# Redesigning a minibinder against an ArsR-type protein

The target was an HTH arsR-type domain-containing protein from Methanobacterium.

Target sequence: MLSEILGDYPRVRVIEILITHPWSEYTKKDLSEASGISRRTLYTLLDELETYQIIKPTRKIGSAQLYTLNQESKTTHALMTFQKELAEIEISKQLSGEDDLHEGESVISSSIKKVA

Starting binder: HISYERAVRIFRKYAEEFKRELGGKVDLKDIPPWEIALMIARRAMKKGFSEEEAKEIAKHILDFVVDNVEEYKEILQ

Modelled complex:
Amino acid sequence: MLSEILGDYPRVRVIEILITHPWSEYTKKDLSEASGISRRTLYTLLDELETYQIIKPTRKIGSAQLYTLNQESKTTHALMTFQKELAEIEISKQLSGEDDLHEGESVISSSIKKVA
Amino acid sequence: HISYERAVRIFRKYAEEFKRELGGKVDLKDIPPWEIALMIARRAMKKGFSEEEAKEIAKHILDFVVDNVEEYKEILQ
């Protein structure tokens, strides 16, 4: 959703992952694998995201630093609200197209029923 | 008209149904919140809610997630 509107950039993919799973903690490896960018590139991005209060460090496991969404910041709240508004539009579109979910006296074309 | 509080009760009820139906096959926490909201809205329509009521339920669930992340997680566990 965000990357469709803001562009398919690494920082947008990282933000999208964070706000989709706001309770999760991530290593740099986790974020690199999920966003499709190298850990080296992600290192710079995490500094910027922390500066803008989108991500925060949580705890260390050994030498590995974990990160999570900064749920308390106004920046994060604005991002989550924006994603919510996009989702409302998409859900409204999909529900308006749901008139073939009836089963009763369906005449029907079972081959057309493939989308839900 | 579906109130915010009623929508959250509906969310809790249908989330329990989905947890039982899906068992250990899918962890609902791994599903994006907007997909969860859509799943709940679709279930509501099957249970007799109108399309407009289902849209209202989905909207309230998304509002709930933004301000109640930890409670949302607990409902899906």

All structures and binding outcomes here were predicted by computation, and none was tested experimentally.

## Round 1

Engagement of the target by the variant with asparagine in place of Arg42, proline in place of Val65 and tyrosine in place of Asp67 was predicted to wane. The binder lost a salt bridge to target Glu98 and hydrogen bonds to target Gln94 and His77, and proline may have strained its third helix. The starting design remained the template.

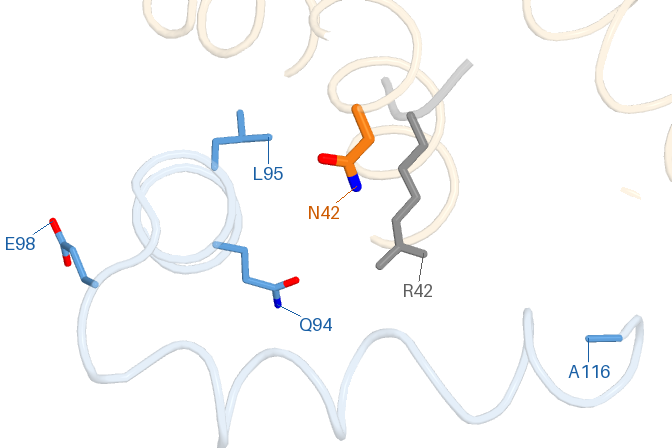
Asparagine in place of Arg42 near target Gln94 and Glu98, with the old side chain gray, the new one orange and target residues blue. Here and below, any dashes link polar atoms that lie close in one sampled model; the text goes by what most predictions agree on, which may be fewer bonds.

## Round 2

With glutamate in place of Met45, methionine in place of Leu62, aspartate in place of Glu70 and threonine in place of Lys73, predicted binding persisted about unchanged. Binder positions 45 and 70 had hardly engaged the target, while Met62 still met target Lys84 and Thr73 still met target Trp23. The template was kept.

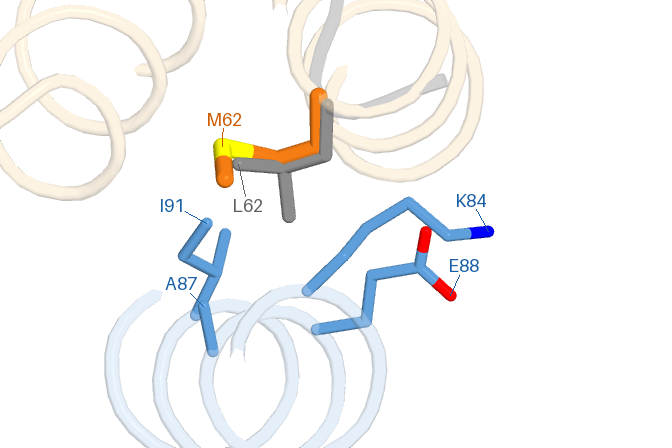
Methionine in place of Leu62, near target Lys84, Ala87, Glu88 and Ile91.

## Round 3

The variant with glutamine in place of Pro33, phenylalanine in place of Leu38, valine in place of Leu62 and glutamate in place of Asp63 was a weaker predicted binder. Gln33 gained a hydrogen bond to the backbone of target Ile19. However, Val62 fell short of target Ala87 and Glu63 lacked the salt bridge to target Lys84, losses that perhaps mattered more.

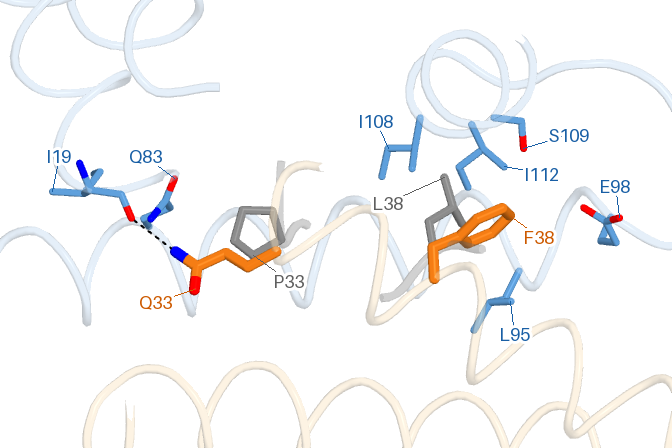
Phenylalanine in place of Leu38 and glutamine in place of Pro33, with target Ile19, Leu95 and Ile108.

## Round 4

Introduced together, asparagine in place of Pro33, phenylalanine in place of Tyr72 and glutamate in place of Lys73 were an improvement for predicted binding. Asn33 hydrogen-bonded to the backbones of target Ile19 and Thr20, and the preceding binder loop gained bonds to target His21 and Trp23. The other two replacements stayed against target Trp23. All three entered the template.

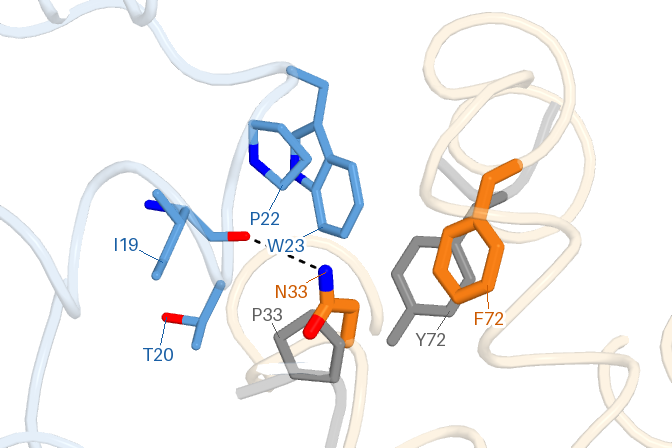
Asparagine in place of Pro33 and phenylalanine in place of Tyr72, with target Ile19, Thr20 and Trp23.

## Round 5

The binder with leucine in place of Ala37, proline in place of Leu38 and glutamate in place of Val65 was expected to bind far less avidly than the template. No reliable complex emerged to explain why. Proline may have distorted the binder's second helix, where Leu38 had rested on target Ile91, Gln94 and Leu95.

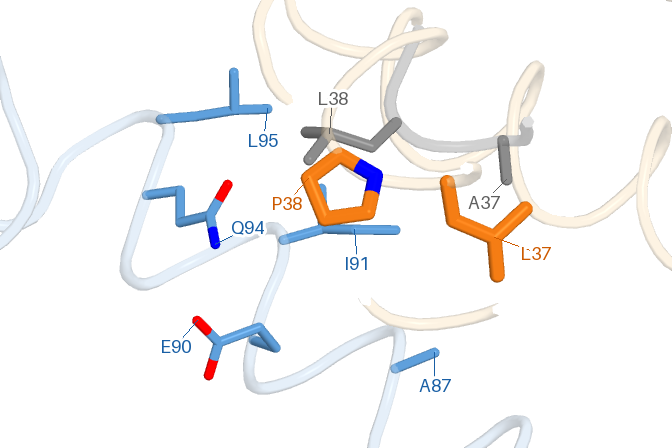
Proline in place of Leu38 and leucine in place of Ala37, with target Ile91, Gln94 and Leu95.

## Round 6

The variant with serine in place of Pro32, phenylalanine in place of Leu38, leucine in place of Glu51 and glutamine in place of Leu62 was predicted to bind far less avidly. The binder shifted, Phe38 missed target Ile91, and polar Gln62 only grazed target Lys84, suggesting a loss of useful nonpolar packing.

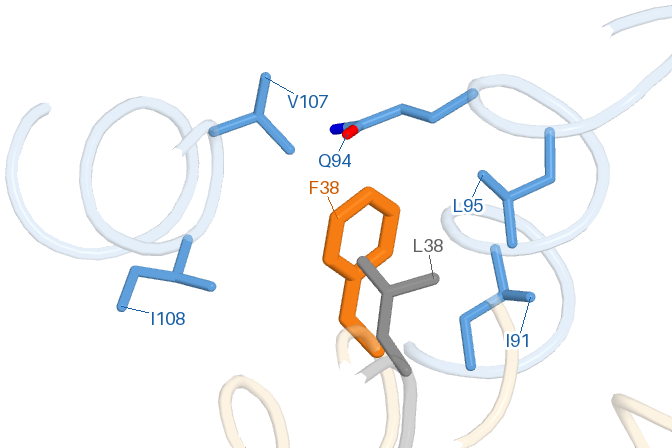
Phenylalanine in place of Leu38, near target Ile91, Gln94 and Leu95.

## Round 7

With asparagine in place of Val26, phenylalanine in place of Leu38 and proline in place of Ala58, modelled engagement of the target waned. Asn26 let go of target Ile108, although Phe38 reached it. Pro58 still touched target Ile91 but, lacking a backbone amide hydrogen, may have destabilized its own helix.

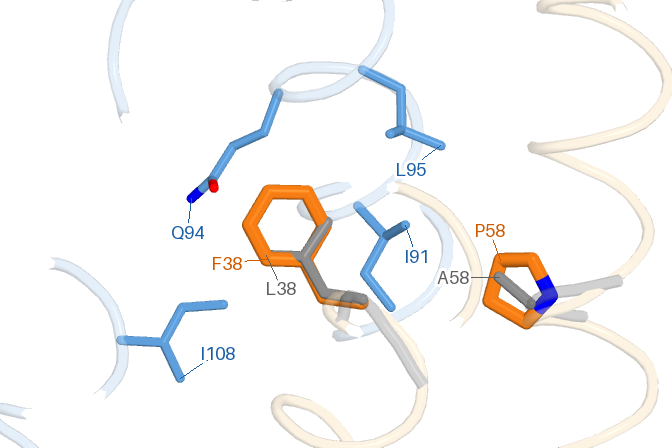
Phenylalanine in place of Leu38 and proline in place of Ala58, with target Ile91, Leu95 and Ile108.

## Round 8

For the variant with threonine in place of Asp30, tryptophan in place of Leu38, histidine in place of Lys55 and lysine in place of Ala58, predicted binding deteriorated sharply. The binder could not be placed with confidence. Its Leu38 and Ala58 had both faced target Ile91, so larger residues plausibly crowded that patch.

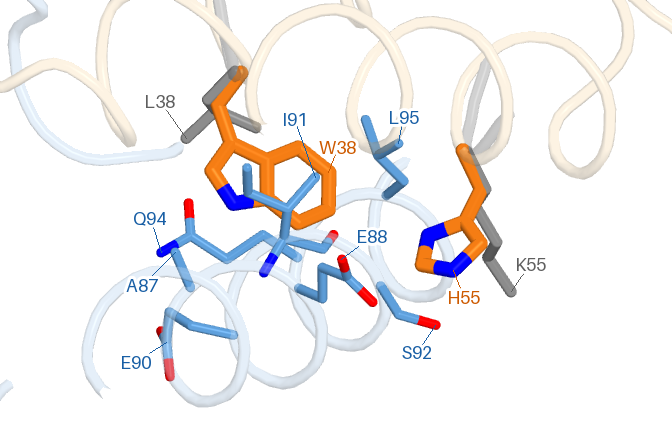
Tryptophan in place of Leu38 and histidine in place of Lys55, overlaid on the template's pose near target Ile91, Ser92 and Leu95.

## Round 9

The variant with isoleucine in place of Ala41, methionine in place of Leu62 and asparagine in place of Asp63 was a weaker predicted binder. Both nonpolar replacements preserved their packing. Uncharged Asn63 offered target Lys84 only a hydrogen bond, making the missing salt bridge one possible cause.

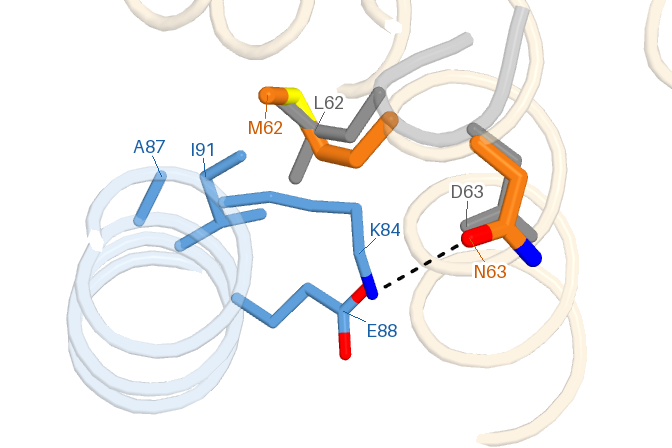
Methionine in place of Leu62 and asparagine in place of Asp63, near target Lys84 and Glu88.

## Round 10

Together, glutamate in place of Lys29, threonine in place of Asp30 and methionine in place of Ala58 were a setback for predicted binding. The binder loop kept its backbone hydrogen bonds, but Glu29 no longer lay against target Trp23. Binder Leu38 lost target Gln94 and Leu95, perhaps because bulky Met58 held the helices apart.

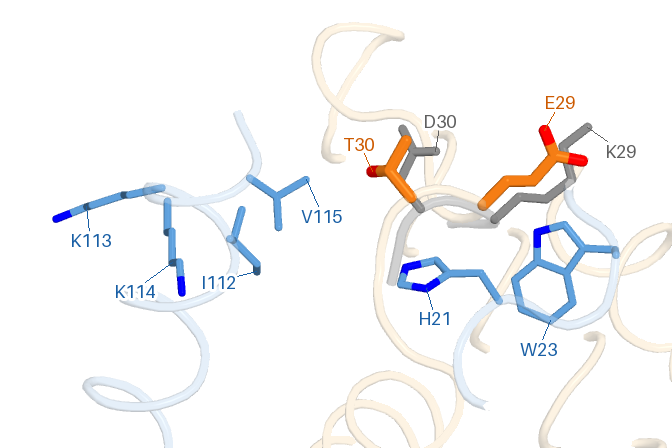
Threonine in place of Asp30 and glutamate in place of Lys29, near target His21 and Trp23.

## Round 11

The binder with asparagine in place of Asp30, threonine in place of Ile31, phenylalanine in place of Ala54 and glutamate in place of Asp63 was expected to bind far less avidly. Phe54 reached target Leu95, but the binder moved. Glu63 again made no salt bridge to target Lys84, suggesting that length mattered alongside charge.

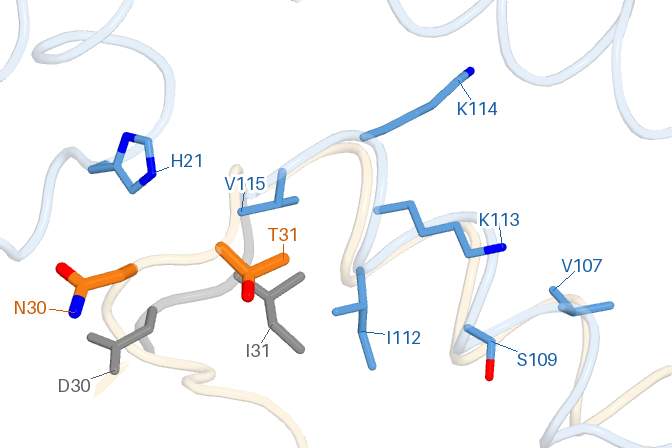
Asparagine in place of Asp30 and threonine in place of Ile31, near target His21 and Ser109.

## Round 12

The variant with arginine in place of Lys13, proline in place of Asn33, phenylalanine in place of Val65 and glutamate in place of Asp67 was predicted to bind more avidly. Where valine had barely reached the target, Phe65 nestled against its Pro22, Trp23 and Met80. That packing plausibly outweighed the hydrogen bonds lost by restoring Pro33, though no variant isolated it. Glu67 kept the bond to target His77, and Arg13 made no steady contact. All four entered the template.

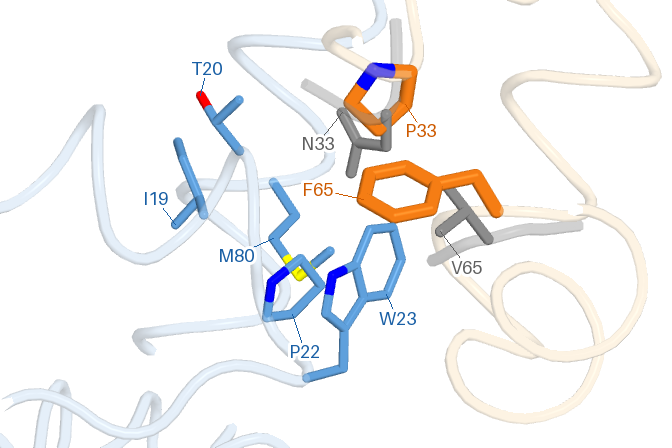
Proline in place of Asn33 and phenylalanine in place of Val65, with target Thr20, Pro22, Trp23 and Met80.

## Round 13

With methionine in place of Ala41, isoleucine in place of Asp63 and histidine in place of Glu73, modelled engagement of the target waned greatly. Met41 reached target Ile91, but binder Leu38 lost target Leu95. Nonpolar Ile63 could not pair with the charge of target Lys84, which probably contributed.

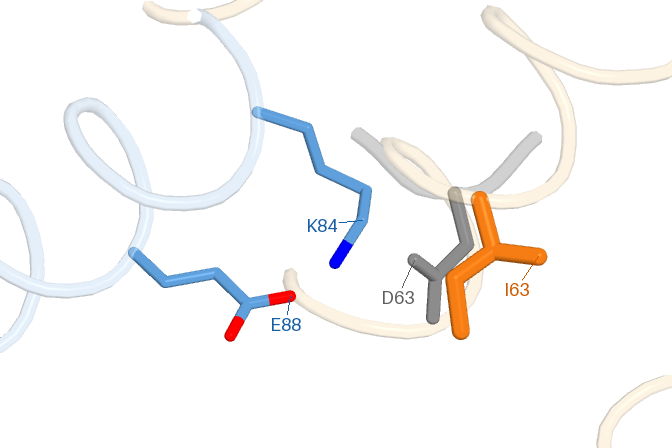
Isoleucine in place of Asp63, near target Lys84 and Glu88.

## Round 14

For the variant with glutamine in place of Glu35, methionine in place of Leu38, isoleucine in place of Ala58 and leucine in place of Phe65, predicted binding deteriorated steeply. Several losses may have added up: Gln35 dropped the hydrogen bond to target Ser109, Met38 missed target Leu95, and Leu65 fell short of target Pro22 and Trp23.

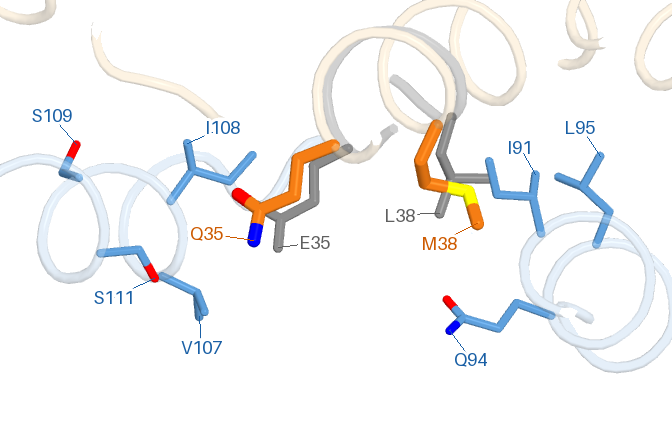
Methionine in place of Leu38 and glutamine in place of Glu35, with target Ile91, Leu95 and Ser109.

## Round 15

The variant with lysine in place of Arg42, proline in place of Asp63 and glutamate in place of Phe65 was a much weaker predicted binder. It settled differently and lost the salt bridge to target Lys84. Glu65 found no lasting partner, presumably because a charge suited the ring's nonpolar patch poorly.

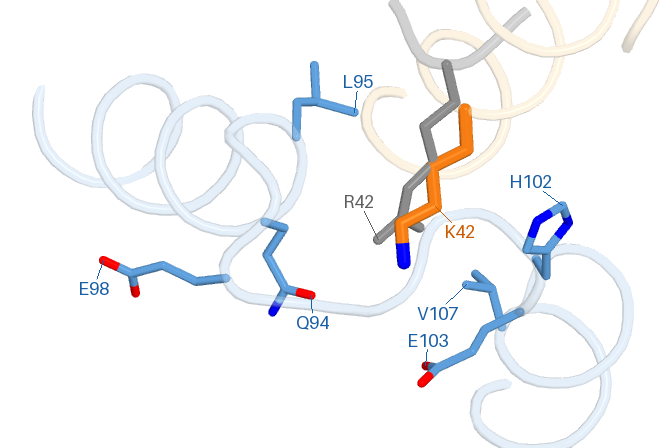
Lysine in place of Arg42, near target Gln94, Leu95 and Glu98.

## Round 16

Together, tyrosine in place of Glu51, arginine in place of Lys59, lysine in place of Phe72 and phenylalanine in place of Leu76 were a major setback for predicted binding. All four new residues touched the target, so their contacts did not explain the result. The binder did shift, losing its holds on target Thr20 and His21.

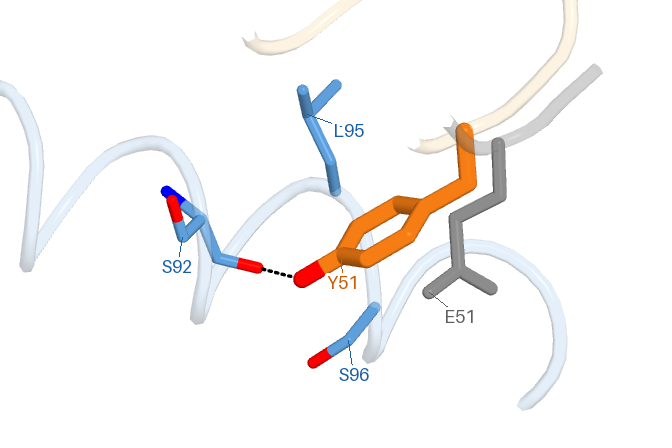
Tyrosine in place of Glu51, near target Ser92, Leu95 and Ser96.

## Round 17

The binder with arginine in place of Lys46, isoleucine in place of Leu62 and phenylalanine in place of Glu73 was expected to bind far less avidly. Phe73 lay against target Pro22 and Trp23, while binder Phe65 and Phe72 both lost that tryptophan. The new ring may have competed with those already there.

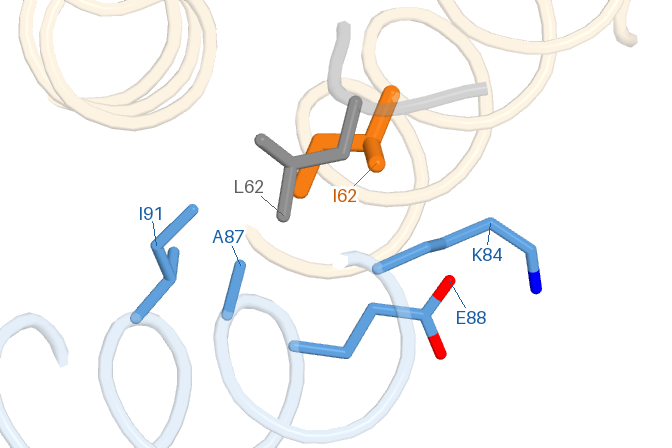
Isoleucine in place of Leu62, near target Lys84, Ala87 and Ile91.

## What the predictions favored

The best design came from round 12 and was predicted to bind far better than the starting binder. It carried Arg13, Phe65, Glu67, Phe72 and Glu73, with Pro33 restored.

Final binder: HISYERAVRIFRRYAEEFKRELGGKVDLKDIPPWEIALMIARRAMKKGFSEEEAKEIAKHILDFFVENVEEFEEILQ

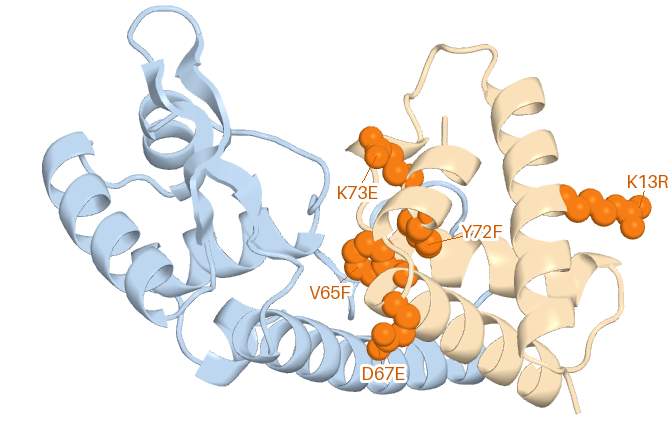
The final complex, with the target pale blue, the binder pale orange and side chains that differ from the start as orange spheres.

The predictions favored a binder that covered two neighboring surfaces. Around target Pro22, Trp23 and Met80, they favored an aromatic ring at binder position 65, supported by nonpolar Val66, Val69 and Phe72. Along the target helix from Lys84 to Leu95, they favored leucines at binder positions 38 and 62 and small alanines at 41 and 58, beside the unvaried Trp34. Polar contacts completed the interface: binder Asp63 paired with target Lys84, binder Glu67 with target His77, and binder Lys55 with target Ser92 and Ser96.

The predictions disfavored proline within the contacting helices, extra bulk facing target Ile91, and charge at binder position 65. Every variant that replaced binder Leu38, Ala58 or Asp63 fared worse, although replacements always came in groups, so each of these preferences remained an inference.